User: The target is the Bromo domain-containing protein from Cajanus cajan.

Target sequence: MDRCKKLECWVILKRLMVGRDGWALKQPLVDDKSRSSNKEKISLENIESNLKKLKYSKVDEFANDMRLVFSYALQYPSWSEVHKTARRIKDTFELS

Starting antibody Fv, with each chain numbered sequentially: VH: QVQLVQSGAEVKKPGESVKVSCKASGYTFYIAYIHWVRQAPGQGLEWMGWILLFNGKTQYNEKFKGRVTITADKSTSTAYMELSSLRSEDTAVYYCARIHGRNVYWGQGTTVTVSS VL: DIQMTQSPSSLSASVGDRVTITCKASQNIEEWLAWYQQKPGKAPKLLISSATYLHSGVPSRFSGSGSGTDFTLTISSLQPEDFATYFCQQDYSTPLTFGQGTKVEIK

In silico complex, binder last:
Amino acid sequence: MDRCKKLECWVILKRLMVGRDGWALKQPLVDDKSRSSNKEKISLENIESNLKKLKYSKVDEFANDMRLVFSYALQYPSWSEVHKTARRIKDTFELS
Amino acid sequence: QVQLVQSGAEVKKPGESVKVSCKASGYTFYIAYIHWVRQAPGQGLEWMGWILLFNGKTQYNEKFKGRVTITADKSTSTAYMELSSLRSEDTAVYYCARIHGRNVYWGQGTTVTVSS
Amino acid sequence: DIQMTQSPSSLSASVGDRVTITCKASQNIEEWLAWYQQKPGKAPKLLISSATYLHSGVPSRFSGSGSGTDFTLTISSLQPEDFATYFCQQDYSTPLTFGQGTKVEIK
């Protein structure tokens, strides 16, 4: 992934993490040890670490991890602040 | 496997308070909601409120306006519901339910009987 | 507050019957409806969330449909262990509200 693309991903991520809604998605949302997978613990902080460590070779890999974080949060009931926050963040993310 | 164990049955008089506990086991994450729901004999279910374990934020059903207090102790993995100024119509089974993502786990229920 | 109205209040059925229970919300709740099963003296058991999502460990004879205000729980072939009370719950906004329940009895 070239430097311009990495910077674009970084700007998108940091805007979402430091916004008022970032609190819900910074930490992992999944607690199912019977389905152990590195992706079970994905969070915005893990994605930040992955960007810093150059673990994404394509923008699509970054986008897929972001969407996984949203999908876990959207499993919470619609009345919940976790779900509502994820909807707002996802809508913002998909426009960019 | 998540288990929710509630405190034992209580018999109370009108005007008293009751505090029901709900202890979770097998759980390590705090982005979870604890709901309190009651069911009077022969009746449907009634939502009382929730607490978000992560930050202690609560929301209450306005029907109970000021009579219900929901708290949590992270160090013991226990949530509490206190209902004050008890009336005979508060006689019910009180349930806690833990919501984490799509998963919902229920406690066994606590019978509270209010009689003069 | 969002009122949830179930139909019927009770029904009698035989093993093998197809059973349909309906739930109507007093306003649009999109897909945010859950179905629960409750047996006497037991806590409710979640069967279906988001109107159609069948939870792990729930038999495939249970299915949910609908959106907006009209929702249906279907048991395609009733089994002896399915005799219970079923209720819907809106999961759209607080206060969370439940239907009054539908008791399914042996004919």

Reply: All the structures and binding effects discussed here are computed, not measured.

User: What does heavy Y33M do?

Reply: It is expected to hurt, so the starting design remains the baseline. Heavy Y33 lies against target Y76, W79, S80 and V82 and hydrogen-bonds to the backbone of E81. Methionine cannot be placed reliably, so its contacts are unknown, but it probably lacks the broad ring and hydroxyl this surface suits.

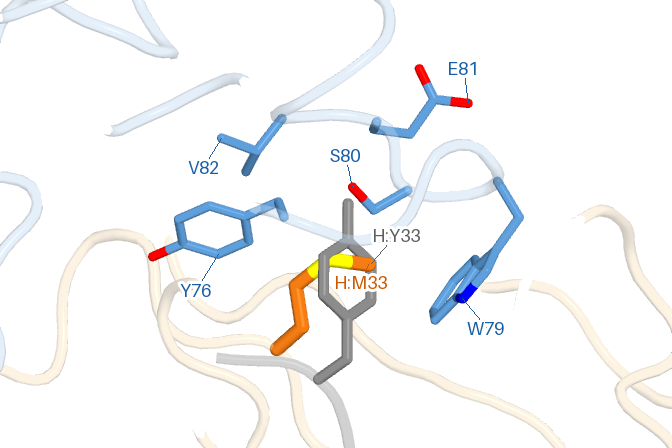
Heavy Y33M is shown with target Y76, W79, S80, E81 and V82, with the old side chain gray, the new one orange and target residues blue. Throughout, dashed lines are the polar contacts of just the one model drawn; some don't hold up in repeat predictions, and the text doesn't count them.

User: What about light D91Q?

Reply: This design ranks higher and becomes the baseline. In CDR-L3, the aspartate rests on target P77 and hydrogen-bonds to W79. Glutamine keeps the P77 contact and bonds to W79 backbone to backbone, while heavy I99 shifts from P77 to W79. A neutral side chain may be easier to bury beside these largely nonpolar rings.

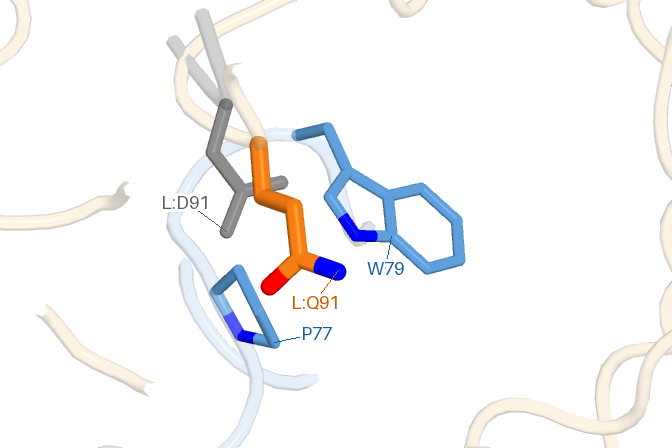
Light D91Q is shown with target P77 and W79.

User: How does heavy H100M fare?

Reply: It ranks about level with the baseline and is not kept. This CDR-H3 histidine hydrogen-bonds to target Y76 and the backbone of L29, and it presses against D31 and Y76. Methionine retains only the D31 contact. The contacts do not explain why losing those bonds costs so little.

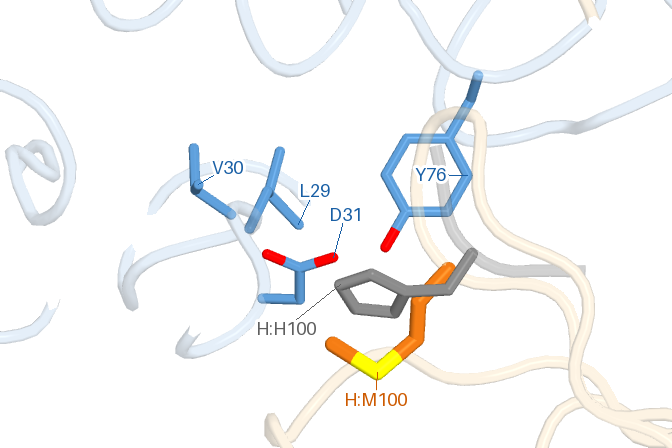
Heavy H100M is shown with target L29, V30, D31 and Y76.

User: And heavy Y27F?

Reply: The effect is computed to be neutral, so tyrosine stays. In this baseline, heavy Y27 in CDR-H1 leans on target K33, whereas phenylalanine makes no lasting contact with the target. That suggests the K33 contact contributes little.

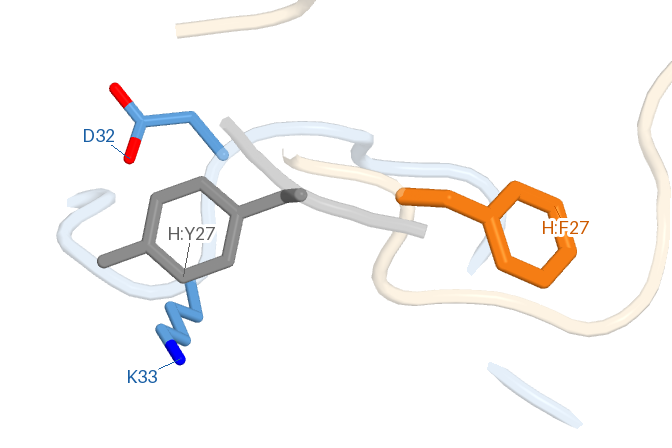
Heavy Y27F is shown with target D32 and K33.

User: What happens with heavy F29S?

Reply: It is predicted to stabilize the complex, and it joins the baseline. The phenylalanine only grazes target V30 and D31. Serine sits against D31 and hydrogen-bonds to it through its own backbone, and neighboring heavy T28 gains hydrogen bonds to the D31 backbone. The small side chain probably lets CDR-H1 settle close enough to the target loop for the main chains to pair.

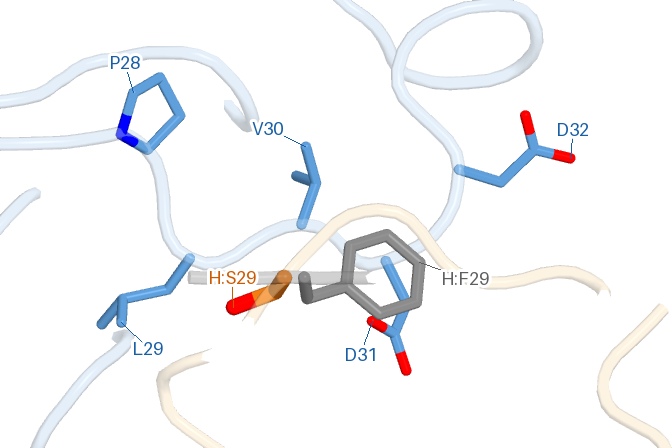
Heavy F29S is shown with target P28, L29, V30, D31 and D32.

User: What about heavy I99V+G101S, both in CDR-H3?

Reply: The pair is expected to help, and both are carried forward. Valine at heavy 99 keeps isoleucine's contact with target W79. Glycine at heavy 101 merely brushes target Q75, Y76 and P77, while serine hydrogen-bonds to Q75 and rests on Y76. The added hydroxyl is a plausible source of the gain, but the two substitutions arrive together, so neither can take the credit.

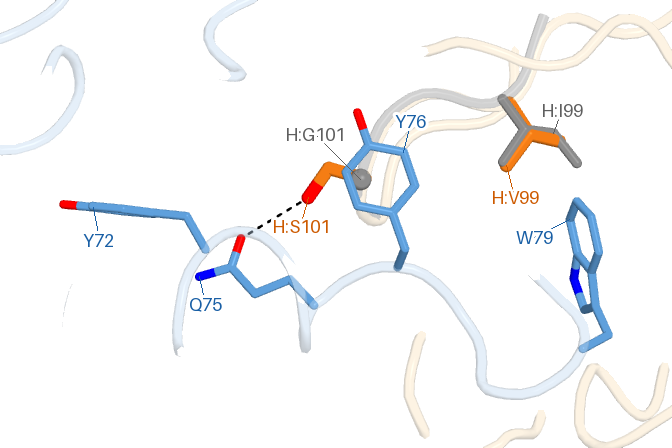
Heavy I99V+G101S is shown with target Y72, Q75, Y76 and W79.

User: How does heavy I31M+S101G compare?

Reply: It ranks about the same, leaving the baseline as it is. Methionine at heavy 31 preserves isoleucine's contacts with target W23, L29 and V82 and its backbone hydrogen bond to Y76, and it also reaches A24. Glycine gives up serine's hold on Q75 and Y76, while heavy Y33 picks up contact with Y76. Gains and losses may cancel, or both substitutions may matter little.

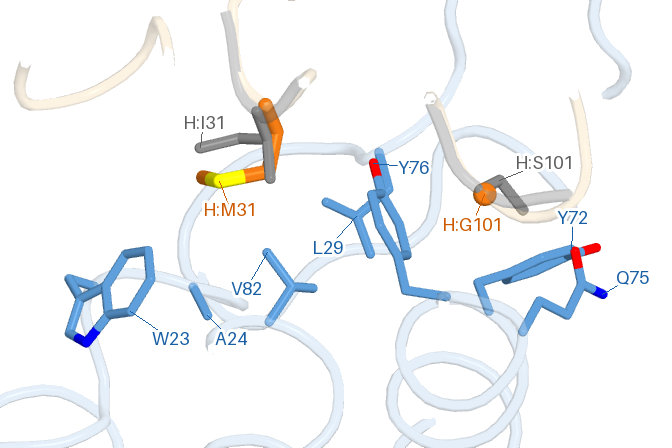
Heavy I31M+S101G is shown with target W23, A24, L29, Y72, Q75, Y76 and V82.

User: What does heavy K57N do?

Reply: No real change is predicted, and lysine is retained. In CDR-H2, heavy K57 forms a salt bridge with target E81, which asparagine replaces with a hydrogen bond. A neutral polar partner seems to serve this glutamate about as well as a charged one.

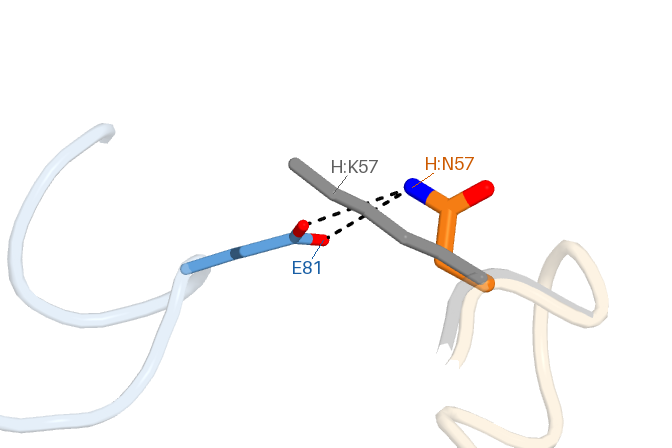
Heavy K57N is shown with target E81.

User: And heavy S29Y+F54L?

Reply: This pair is computed to be strongly unfavorable and is dropped. Tyrosine at heavy 29 loses serine's hold on target D31, and the bonds from heavy T28 to D31 go too. Leucine at heavy 54 still meets target W23, as phenylalanine does, but heavy I31 loses W23. Heavy Y33 gains contact with Y76. The result fits the idea that a bulky ring at heavy 29 keeps the loops apart, although F54L may share the blame.

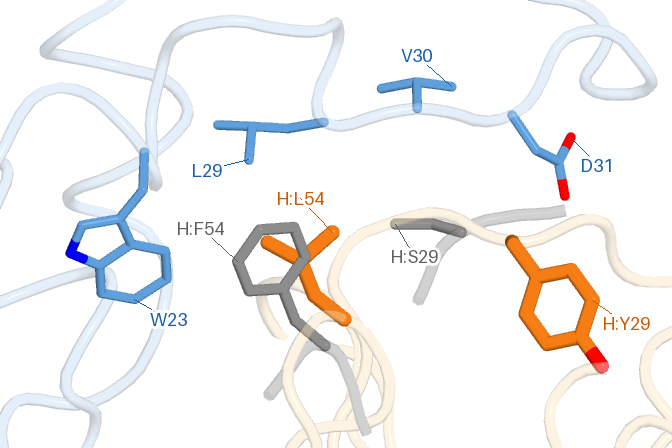
Heavy S29Y+F54L is shown with target W23, L29, V30 and D31.

User: What about heavy S29E + light Q91D?

Reply: The design ranks far lower, so neither is adopted. Glutamate at heavy 29 has no stable target contact, heavy T28 lets go of target D31, and heavy I31 loses W23. Glutamate is larger than serine and may also be repelled by the acidic D31 and D32. Aspartate at light 91 still touches target P77 and hydrogen-bonds to W79, with its backbone now bonding to S78 instead of W79. It does, however, undo an earlier favorable substitution, so both changes may contribute.

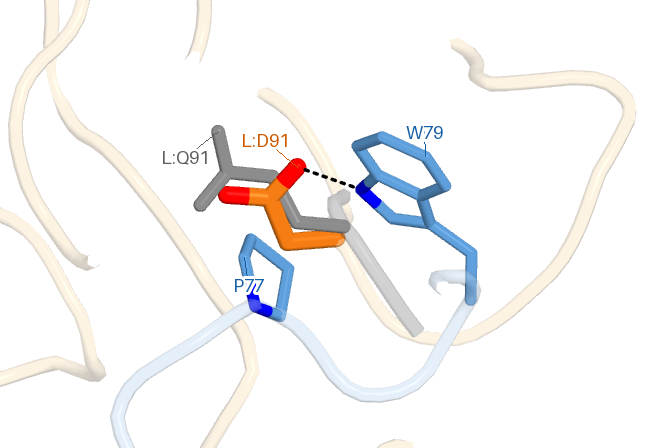
Light Q91D is shown with target P77 and W79.

User: How does heavy R98N fare?

Reply: It is predicted to destabilize the complex greatly, and the baseline stands. Heavy R98, at the base of CDR-H3, forms a salt bridge with target D31, while the short, neutral asparagine makes no persistent contact. Heavy T28 and S29 also lose their hydrogen bonds to D31. New contacts from heavy Y30 to target Q27 and heavy Y33 to Y76 do not compensate. The arginine appears to hold D31 where CDR-H1 can pair with it.

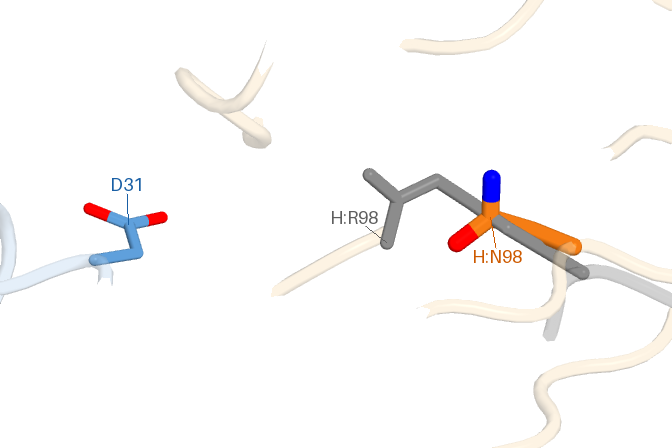
Heavy R98N is shown with target D31.

User: What happens with heavy L52R?

Reply: It is expected to hurt badly, so leucine stays. Both side chains lie against target W23, but the surroundings change. Heavy K57 loses its salt bridge to target E81, and heavy T28 and S29 lose part of their grip on D31. Meanwhile, heavy Y27 meets target D32, and heavy Y30 touches Q27 and bonds to the W23 backbone. A long, charged side chain at this nonpolar spot in CDR-H2 probably shifts the neighboring loops.

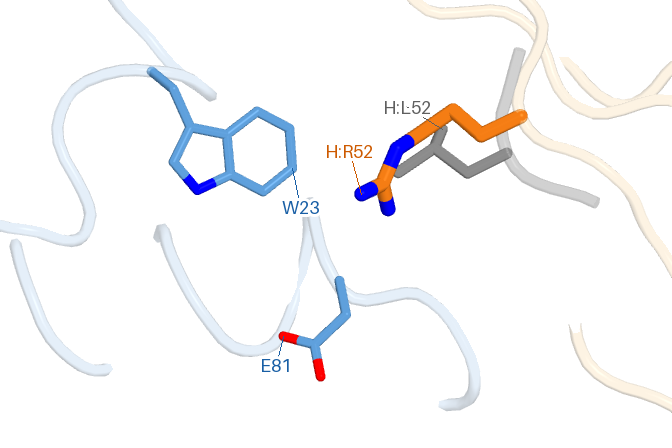
Heavy L52R is shown with target W23 and E81.

User: What about heavy R102S + light Y92I?

Reply: Together they rank far below the baseline and are set aside. Heavy R102 rests on target Q75, which serine hardly reaches. Isoleucine at light 92 keeps tyrosine's hydrogen bonds to target S78 and W79, since these come from the backbone. Elsewhere, heavy S29 loses its bond to target D31, heavy I31 loses V82, and heavy Y33 gains Y76. The loosened contacts may explain the drop, but it cannot be assigned to either substitution.

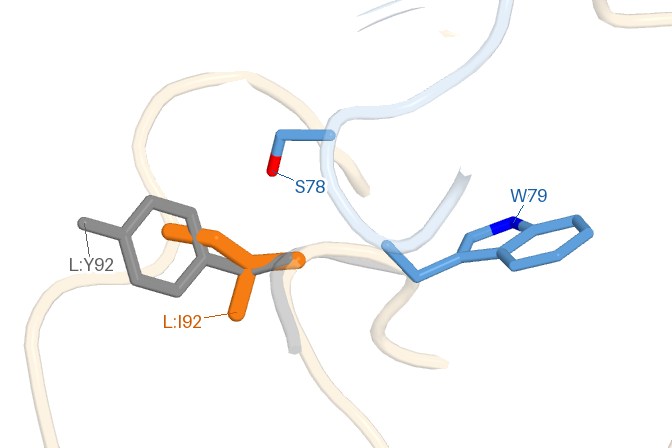
Light Y92I is shown with target S78 and W79.

User: And light T94S?

Reply: It is computed to make little difference and is not taken up. Threonine and serine at this CDR-L3 position both only skim target W79, so the methyl group probably has little to do.

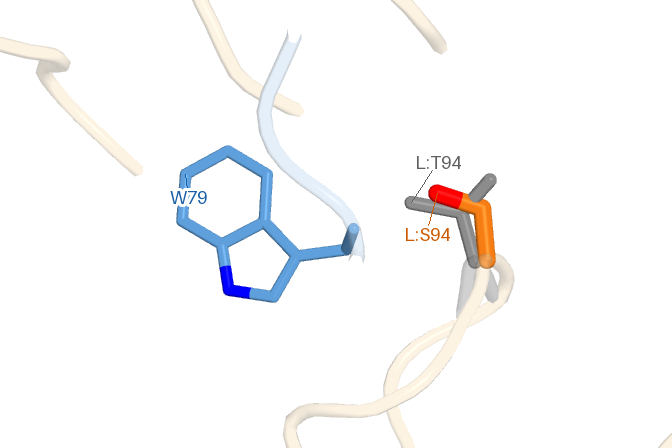
Light T94S is shown with target W79.

User: What does heavy Y27F do on the current baseline?

Reply: Again the ranking hardly moves, and tyrosine remains. Here tyrosine barely reaches target D31, while phenylalanine sits against it. A neutral result in both backgrounds suggests that the hydroxyl is dispensable.

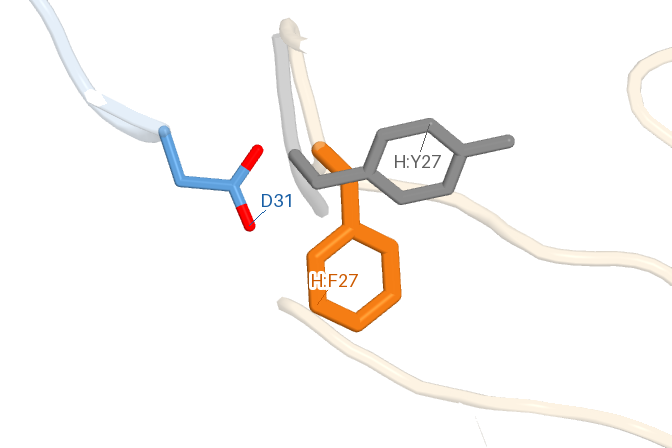
Heavy Y27F is shown with target D31.

User: How does heavy R98K compare?

Reply: It is predicted to destabilize the complex, so arginine stays. Lysine keeps the positive charge, yet it loses the salt bridge to target D31 and finds no steady replacement. Heavy T28 also loses its bonds to D31, while heavy Y33 gains contact with Y76. Taken with the asparagine result, this suggests that charge alone is not enough, and that arginine's reach and flat guanidinium group matter.

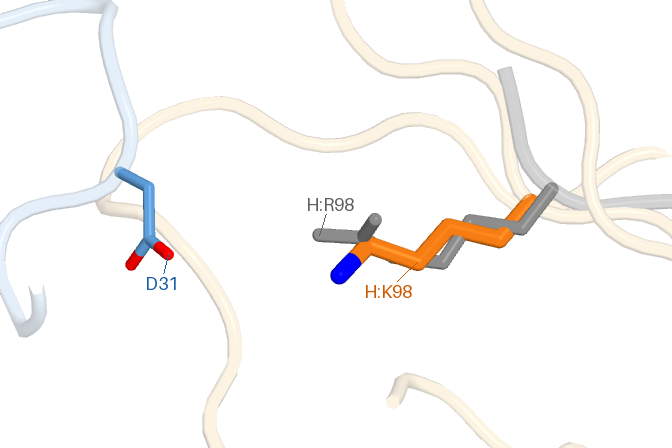
Heavy R98K is shown with target D31.

User: Which design is best overall, and what does this target want from a binder?

Reply: The best carries heavy F29S+I99V+G101S + light D91Q. It ranks far higher than the starting design, and its interface is predicted with confidence.

Final sequences: VH: QVQLVQSGAEVKKPGESVKVSCKASGYTSYIAYIHWVRQAPGQGLEWMGWILLFNGKTQYNEKFKGRVTITADKSTSTAYMELSSLRSEDTAVYYCARVHSRNVYWGQGTTVTVSS VL: DIQMTQSPSSLSASVGDRVTITCKASQNIEEWLAWYQQKPGKAPKLLISSATYLHSGVPSRFSGSGSGTDFTLTISSLQPEDFATYFCQQQYSTPLTFGQGTKVEIK

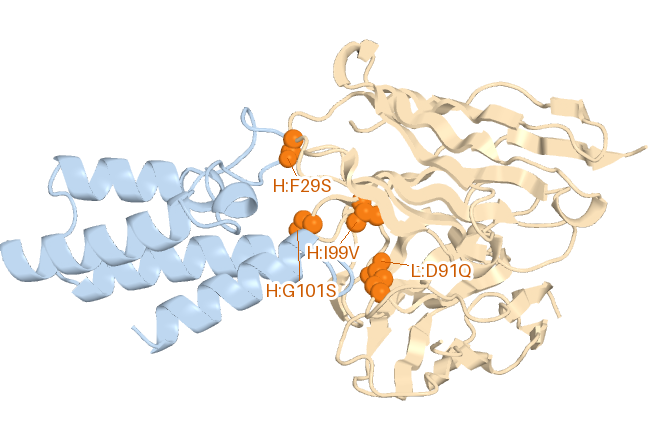
The whole final complex is shown with the target pale blue, the binder pale orange and the side chains that differ from the start as orange spheres.

At target D31, the predictions favor arginine at heavy 98 for the salt bridge and a small serine at heavy 29, which seems to let heavy T28 and S29 hydrogen-bond to the target loop. Every design that weakens these bonds ranks lower.

Around target W79, they favor aromatic and nonpolar packing from heavy Y33, H35, W50 and V99 and light L96, though heavy H35, heavy W50 and light L96 are untested. Neutral glutamine is preferred to aspartate at light 91, where it joins light Y92 in bonding to the target backbone. Target W23 is covered by nonpolar side chains at heavy 31, 52 and 54, and target Q75 is met by heavy S101 and R102, whose individual contributions remain uncertain.

The substitutions tried at heavy 27, 57 and 100 and light 94 are predicted to be tolerated without gain. The predictions argue against methionine at heavy 33, arginine at heavy 52, lysine or asparagine at heavy 98, and bulky or, less certainly, acidic side chains at heavy 29.